# Editing a helical minibinder against a histidine phosphatase family protein

The target was a histidine phosphatase family protein from a Chloroflexota bacterium: MKTLVIVRHAKSSWENPGLSDHQRPLSKRGLKDAPLMGARLAESGPPVDRVISSSATRALTTAELVTHEMGLPWDEIQIEDALYHATEEDMIDLINEQDDYLDGLMLFGHNPGMTYLVNDLSDLDLDNLPTSGVAVLQFDVNSWSEIGDGIALAAEIDYPKKDR

The starting design was an 87-residue minibinder: SEEEREENDEIARGLLKVLRDALEYIKRLPGVDEKHIVRLEHQLKVIEEARKSGSEEAWEEYIRAYREGKRVLREVKEEVRRRARRQ

Predicted structure:
């Protein structure tokens, strides 16, 4: 059994002149939403053995806040430039390379790639994974190299306004 | 307003939790350069003082100080890695 947690970064700000896209910080709403979703993930408790984030400031800050709320090693996040605006194919390639002793992976990245990834790997058929949106996918496989050969056995989605 | 002040305070508390844990982590490391402790403590102080101002834009200062604090932690981890390679 392999568990994949897919997270679109929290809402970012465009009100910071002089910053590149890569440097854009979280907005006020994003700073509230990221810990909220971390607390919900802590409560549901999916297995997560490795956290991988896009190098963009907004993704990495989301990852730090979410993983801290989950009681995970928030200071051990693997930063991958390849996740910066990655396609779903790029992300599947990264997943396929992960060590098979890992039972759970959590990825932080960007749309549209994150929405396409969820839809490629599940039957959720999303129009859009919202900012701070989380998809938890469970696969009945023994190797990460098998991800993408079929779809998840179970798939769930959550996001800040789902039940509020 | 009081509602806005409460929202800013909630944000500050969330960021401070992460930075306080980072401070505890580097304090436990053997041989850590004290300059990093001072730098991280300064960023915590920046957030705490901005918190008292009640400014609507205080959260922007919180996130800037948070990012600088995380940079300190990254530098400490690089120094630890470099020391391990020399041994």
């Amino acid at each position: 059994m392999k568990t994949l947690v897919i997270v679109r970064h929290a809402k970012s700000s465009w009100e910071n002149p002089g910053l590149s896209d890569h440097q854009r910080p979280l907005s006020k709403r994003g700073l509230k939403d990221a810990p909220l979703m971390g607390a919900r993930l802590a409560e549901s408790g999916p297995p997560v053995d490795r956290v991988i984030s896009s190098s963009a400031t907004r993704a990495l800050t989301t990852a730090e806040l979410v993983t801290h709320e989950m009681g995970l090693p928030w200071d051990e996040i693997q930063i991958e430039d390849a996740l910066y605006h990655a396609t779903e194919e790029d992300m599947i390639d990264l997943i396929n390379e992960q060590d098979d002793y890992l039972d759970g992976l959590m990825l932080f990245g960007h749309n549209p790639g994150m929405t396409y990834l969820v839809n490629d790997l599940s039957d959720l058929d999303l129009d859009n994974l919202p900012t701070s949106g989380v998809a938890v996918l469970q696969f009945d496989v023994n190797s990460w190299s098998e991800i993408g050969d079929g779809i998840a056995l179970a798939a769930e989605i959550d996001y800040p306004k789902k039940d509020r | 307003s009081e509602e806005e002040r409460e929202e800013n305070d909630e944000i500050a508390r969330g960021l401070l939790k992460v930075l306080r844990d980072a401070l505890e982590y580097i304090k436990r490391l053997p041989g850590v350069d004290e300059k990093h402790i001072v730098r991280l403590e300064h960023q915590l102080k920046v957030i705490e003082e901005a918190r008292k101002s009640g400014s609507e834009e205080a959260w922007e200062e919180y996130i800037r100080a948070y990012r600088e604090g995380k940079r300190v932690l990254r530098e400490v981890k690089e120094e630890v890695r470099r020391r391990a390679r020399r041994q």

The site was mostly helical. On the target, Lys28 and Lys32 flanked Leu31, while Glu64, Leu65, His68 and Glu69 led toward a loop carrying Trp74, Asp75 and Glu76. The binder met this surface with helices 1 and 3.

All structures and outcomes here came from a structure prediction model, with no experimental check. Each mutant was made from, and compared with, the working design, meaning the best one so far.

## 1. Lys70→Tyr

Lys70, on binder helix 3, lay against the target's Glu64 and formed a salt bridge with it. The mutant was predicted to engage the target far less strongly than the working design. Tyrosine still touched Glu64, without the charge pairing, and the binder lost contacts with target Lys28, Leu31 and Trp74. The rigid ring may have nudged the whole interface.

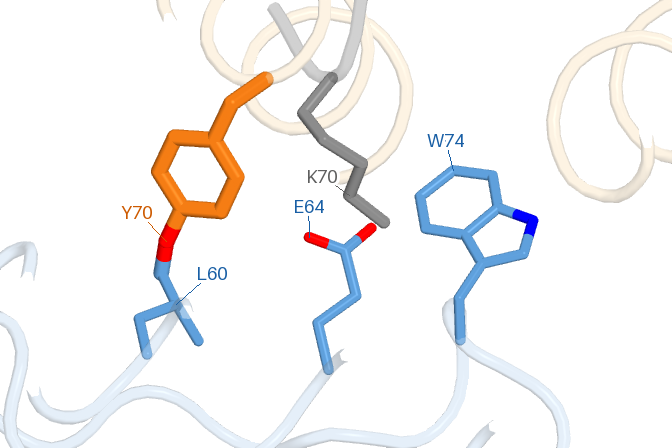
Lys70→Tyr near Leu60, Glu64 and Trp74, with the old side chain gray, the new one orange and target residues blue. Dashes in these pictures mark polar contacts in a single prediction; the text follows the consensus of the predictions, so the two can differ.

## 2. Lys77→Glu

The binder's Lys77, on helix 3, hydrogen-bonded to the backbone of target Asp75. Modeling suggested that the binder lost affinity with this edit. Glutamate only grazed Asp75. It cannot donate that hydrogen bond, and its charge probably suited the acidic loop poorly.

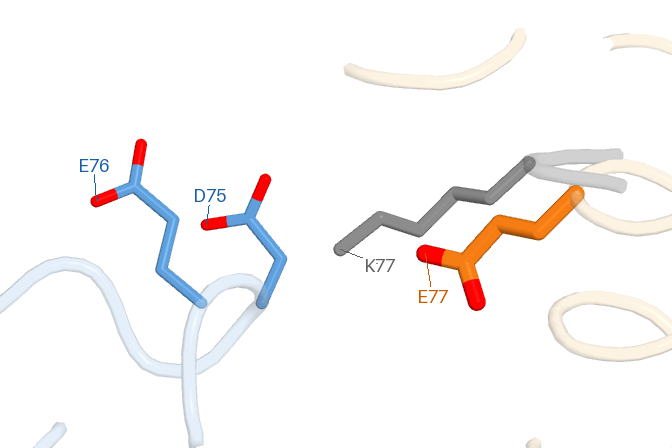
Lys77→Glu beside target Asp75 and Glu76.

## 3. Glu4→Val

Glu4, early in binder helix 1, just brushed the target's Lys28. With valine there, binding was presumably maintained. The contact stayed marginal, suggesting that this position contributed little, and the edit was not kept.

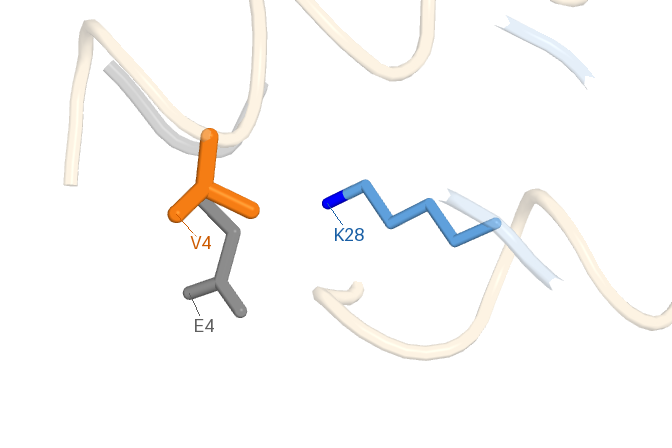
Glu4→Val near target Lys28.

## 4. Leu15→Val

Leu15, on binder helix 1, rested against the target's Leu65. The mutant was expected to fall far short of the working design in binding. Valine made no lasting target contact, though binder Lys17 now met target His68. The shorter side chain probably could not reach its hydrophobic partner.

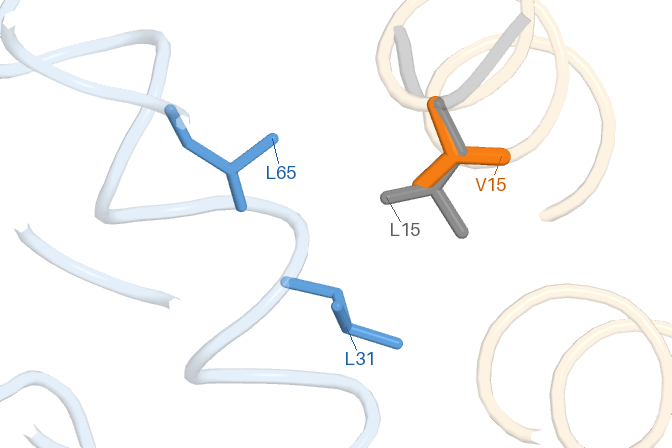
Leu15→Val with target Leu31 and Leu65.

## 5. Val18→Gly

Val18, on binder helix 1, nestled against the target's His68 and Trp74. Glycine left it a much weaker binder in the prediction. The model could not place the mutant reliably, so its contacts were unknown. Removing the side chain plausibly cost a central hydrophobic contact and loosened the helix.

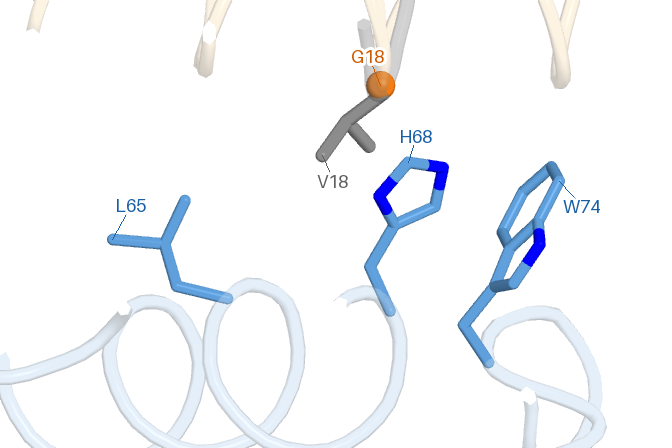
Val18→Gly with target Leu65, His68 and Trp74.

## 6. Leu15→Phe

This edit replaced the binder leucine that touched target Leu65. The mutant was predicted to bind far less strongly than the working design. Phenylalanine met target Leu31 instead, while binder Asp21 lost touch with Trp74 and binder Trp59 with Ser27. Fit apparently mattered more here than hydrophobicity alone.

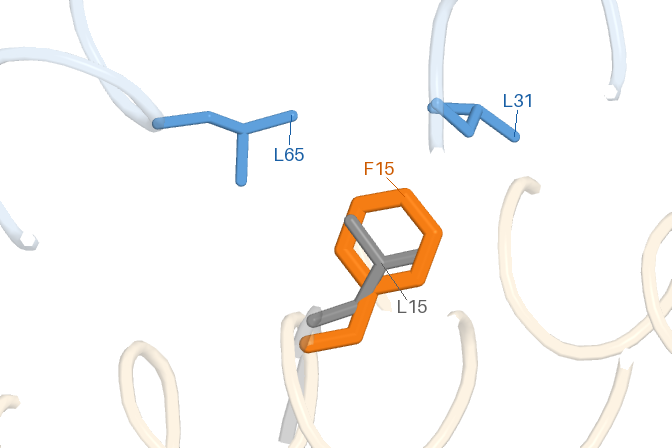
Leu15→Phe with target Leu31 and Leu65.

## 7. Asp21→Trp

Asp21, on binder helix 1, hydrogen-bonded to target His68 and lay against both it and Trp74. Modeling suggested a large loss of affinity upon this edit. No dependable binding arrangement emerged. A bulky indole may have crowded the target's rings while giving up the hydrogen bond.

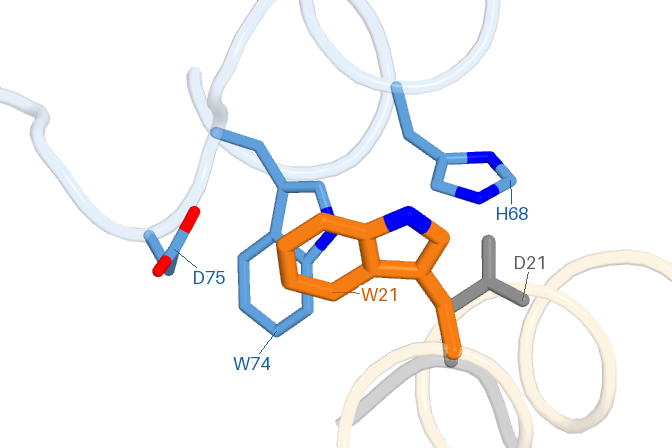
Asp21→Trp near target His68, Trp74 and Asp75.

## 8. Ile63→Gly

Ile63, on binder helix 3, leaned on the target's Leu31. With glycine in its place, binding was presumably enhanced, and the edit entered the working design. Glycine hardly reached Leu31, but binder Arg67 gained contact with target Pro25, and binder Glu7 settled against Lys32. Although glycine usually destabilizes helices, removing bulk may have let this one sit more comfortably.

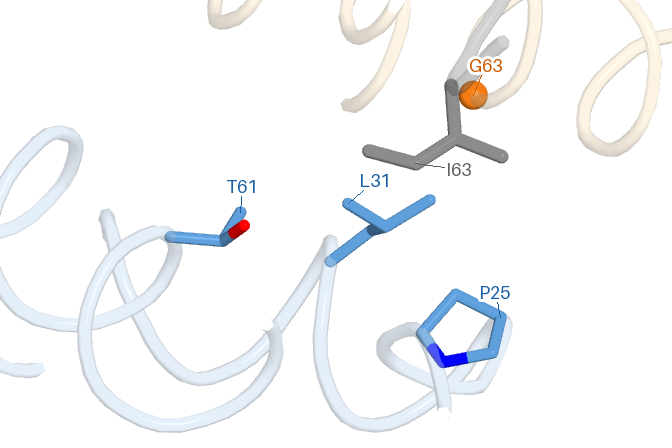
Ile63→Gly with target Pro25, Leu31 and Thr61.

## 9. Lys77→Glu

This edit returned, now alongside Gly63, with binder Lys77 still hydrogen-bonded to the backbone of target Asp75. The mutant was expected to fall short of the working design in binding. Glutamate held no consistent target contact, again suggesting that the acidic loop preferred a positive hydrogen-bond donor.

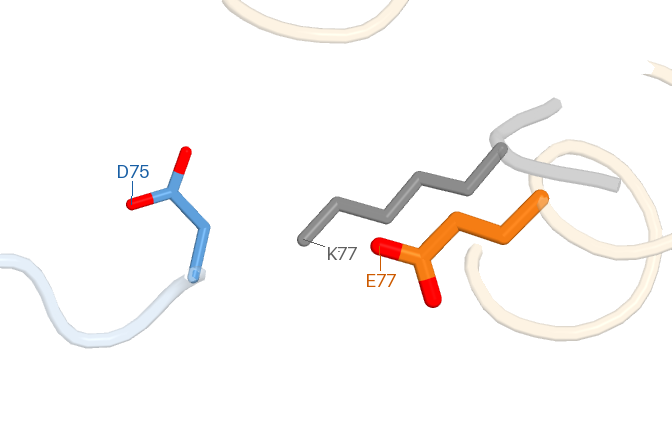
Lys77→Glu beside target Asp75.

## 10. Asn8→Asp

Asn8, on binder helix 1, hydrogen-bonded to the target's Lys28. Aspartate made for a much weaker binder in the model. Yet it formed a salt bridge with that same lysine, so the contacts did not explain the loss. One possibility was the cost of shielding a charge from water.

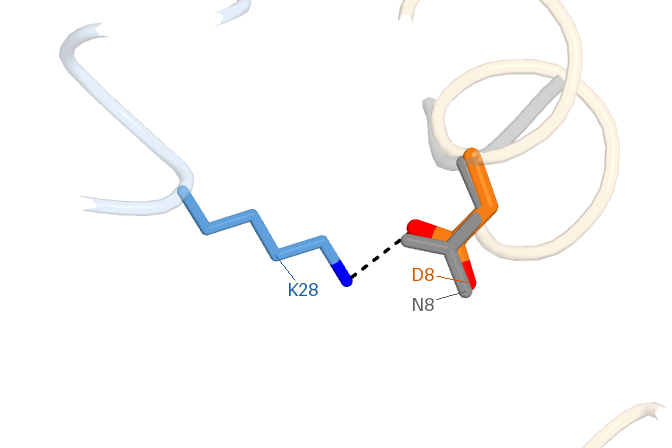
Asn8→Asp beside target Lys28.

## 11. Tyr25→Leu

Tyr25, on binder helix 1, only skimmed the target's Asp75. The mutant was predicted to engage the target more strongly and became the working design. Leucine sat against Asp75, and binder Leu15 added contact with target Leu31. The smaller side chain probably allowed a closer fit at the loop.

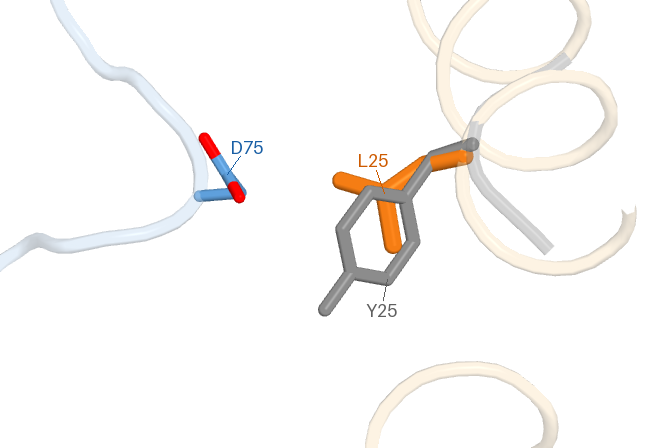
Tyr25→Leu beside target Asp75.

## 12. Leu15→Met

The binder's Leu15 now touched both Leu31 and Leu65 on the target. Modeling suggested that affinity dropped sharply with methionine. The new residue kept Leu31 but missed Leu65. Valine and phenylalanine had also lost Leu65, which pointed to that contact as the likely reason leucine mattered.

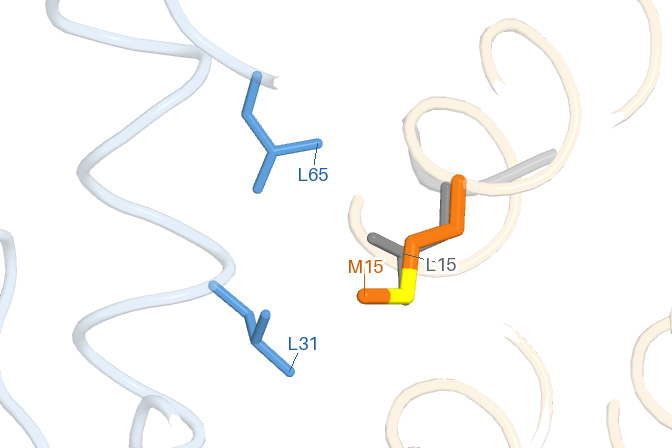
Leu15→Met with target Leu31 and Leu65.

## 13. Glu10→Lys

Glu10, on binder helix 1, made only glancing contact with the target's Lys32. With lysine there, binding was presumably much reduced. The new side chain had no regular target partner. So faint a contact could hardly explain the loss, but repulsion from target Lys32 might have.

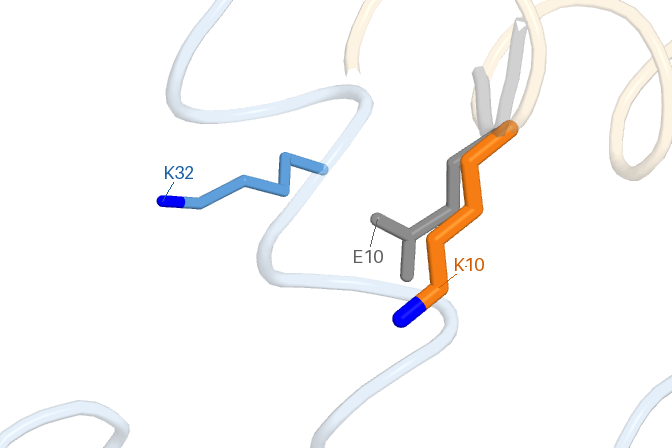
Glu10→Lys near target Lys32.

## 14. Trp59→Asn

Trp59, on binder helix 3, covered the target's Ser27, Lys28 and Leu31. The mutant was expected to bind far more weakly than the working design. Asparagine retained only Lys28. A small polar group probably could not replace the broad, largely nonpolar face of the indole.

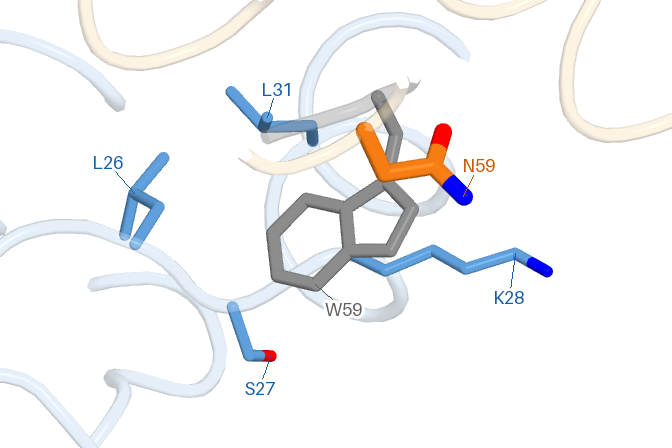
Trp59→Asn with target Leu26, Ser27, Lys28 and Leu31.

## 15. Val18→Gln

The binder's Val18 still sat against target His68 and Trp74. Glutamine left a much weaker predicted binder. As with glycine, the model found no trustworthy placement. Together, these mutants suggested a need for a compact nonpolar side chain.

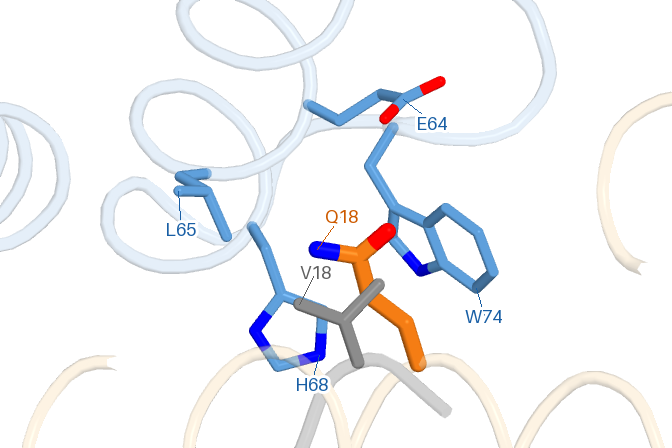
Val18→Gln laid onto the working design's pose, with target Glu64, Leu65, His68 and Trp74.

## 16. Lys70→Met

The binder's Lys70 still lay along target Glu64, paired with it by a salt bridge. The mutant was predicted to engage the target more strongly and became the working design. Methionine touched both Glu64 and Trp74, while binder Arg74 took over the salt bridge. Unlike tyrosine, tried in an earlier background, this flexible chain seemed to add nonpolar contact without disturbing its neighbors.

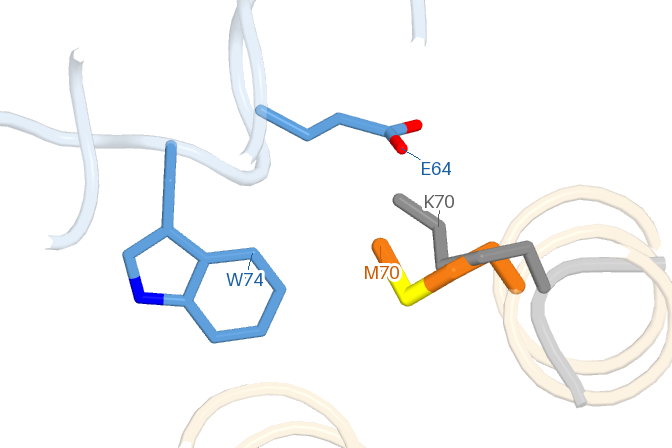
Lys70→Met with target Glu64 and Trp74.

## 17. Glu10→Asp

The binder's Glu10 remained at the fringe of target Lys32. Modeling suggested that the binder retained its affinity with aspartate, and the edit was not kept. Position 10 lost its faint contact, and binder Ile11 slipped off Lys32. Given the lysine result, charge probably mattered more here than reach.

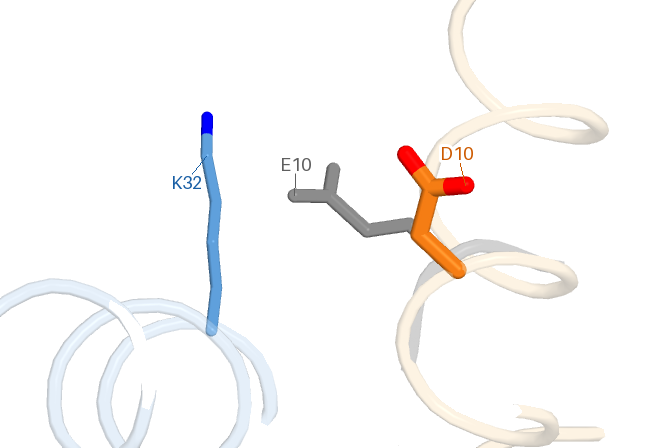
Glu10→Asp near target Lys32.

## What this target wants from a binder

The best design carried Tyr25→Leu/Ile63→Gly/Lys70→Met. It had a confidently modeled interface and was predicted to bind far better than the start.

Its sequence: SEEEREENDEIARGLLKVLRDALELIKRLPGVDEKHIVRLEHQLKVIEEARKSGSEEAWEEYGRAYREGMRVLREVKEEVRRRARRQ

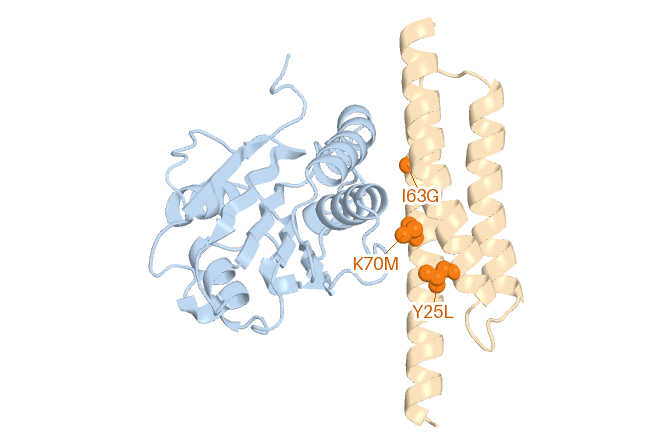
The final complex, with the target pale blue, the binder pale orange and side chains that differ from the start as orange spheres.

The predictions favored closely fitted hydrophobic residues on the binder: Leu15 against target Leu65, Val18 against His68 and Trp74, and Trp59 across Ser27, Lys28 and Leu31. They also favored Leu25 and Met70 around the target's Trp74, and the room left by glycine at binder position 63.

Among polar binder residues, they favored neutral Asn8 at target Lys28, Asp21 at His68, an acid at position 10 near Lys32, and Lys77, which ended up salt-bridged to Asp75 and Glu76. Binder Glu7, Lys17 and Arg74 also paired with opposite charges, though these positions were never edited.

The predictions argued against bulky rings at binder positions 15, 21 and 70, against shrinking Leu15, Val18 or Trp59, against a polar residue at 18, and against charge reversal at 10 or 77. Nor did they always reward a new salt bridge, as Asn8→Asp showed.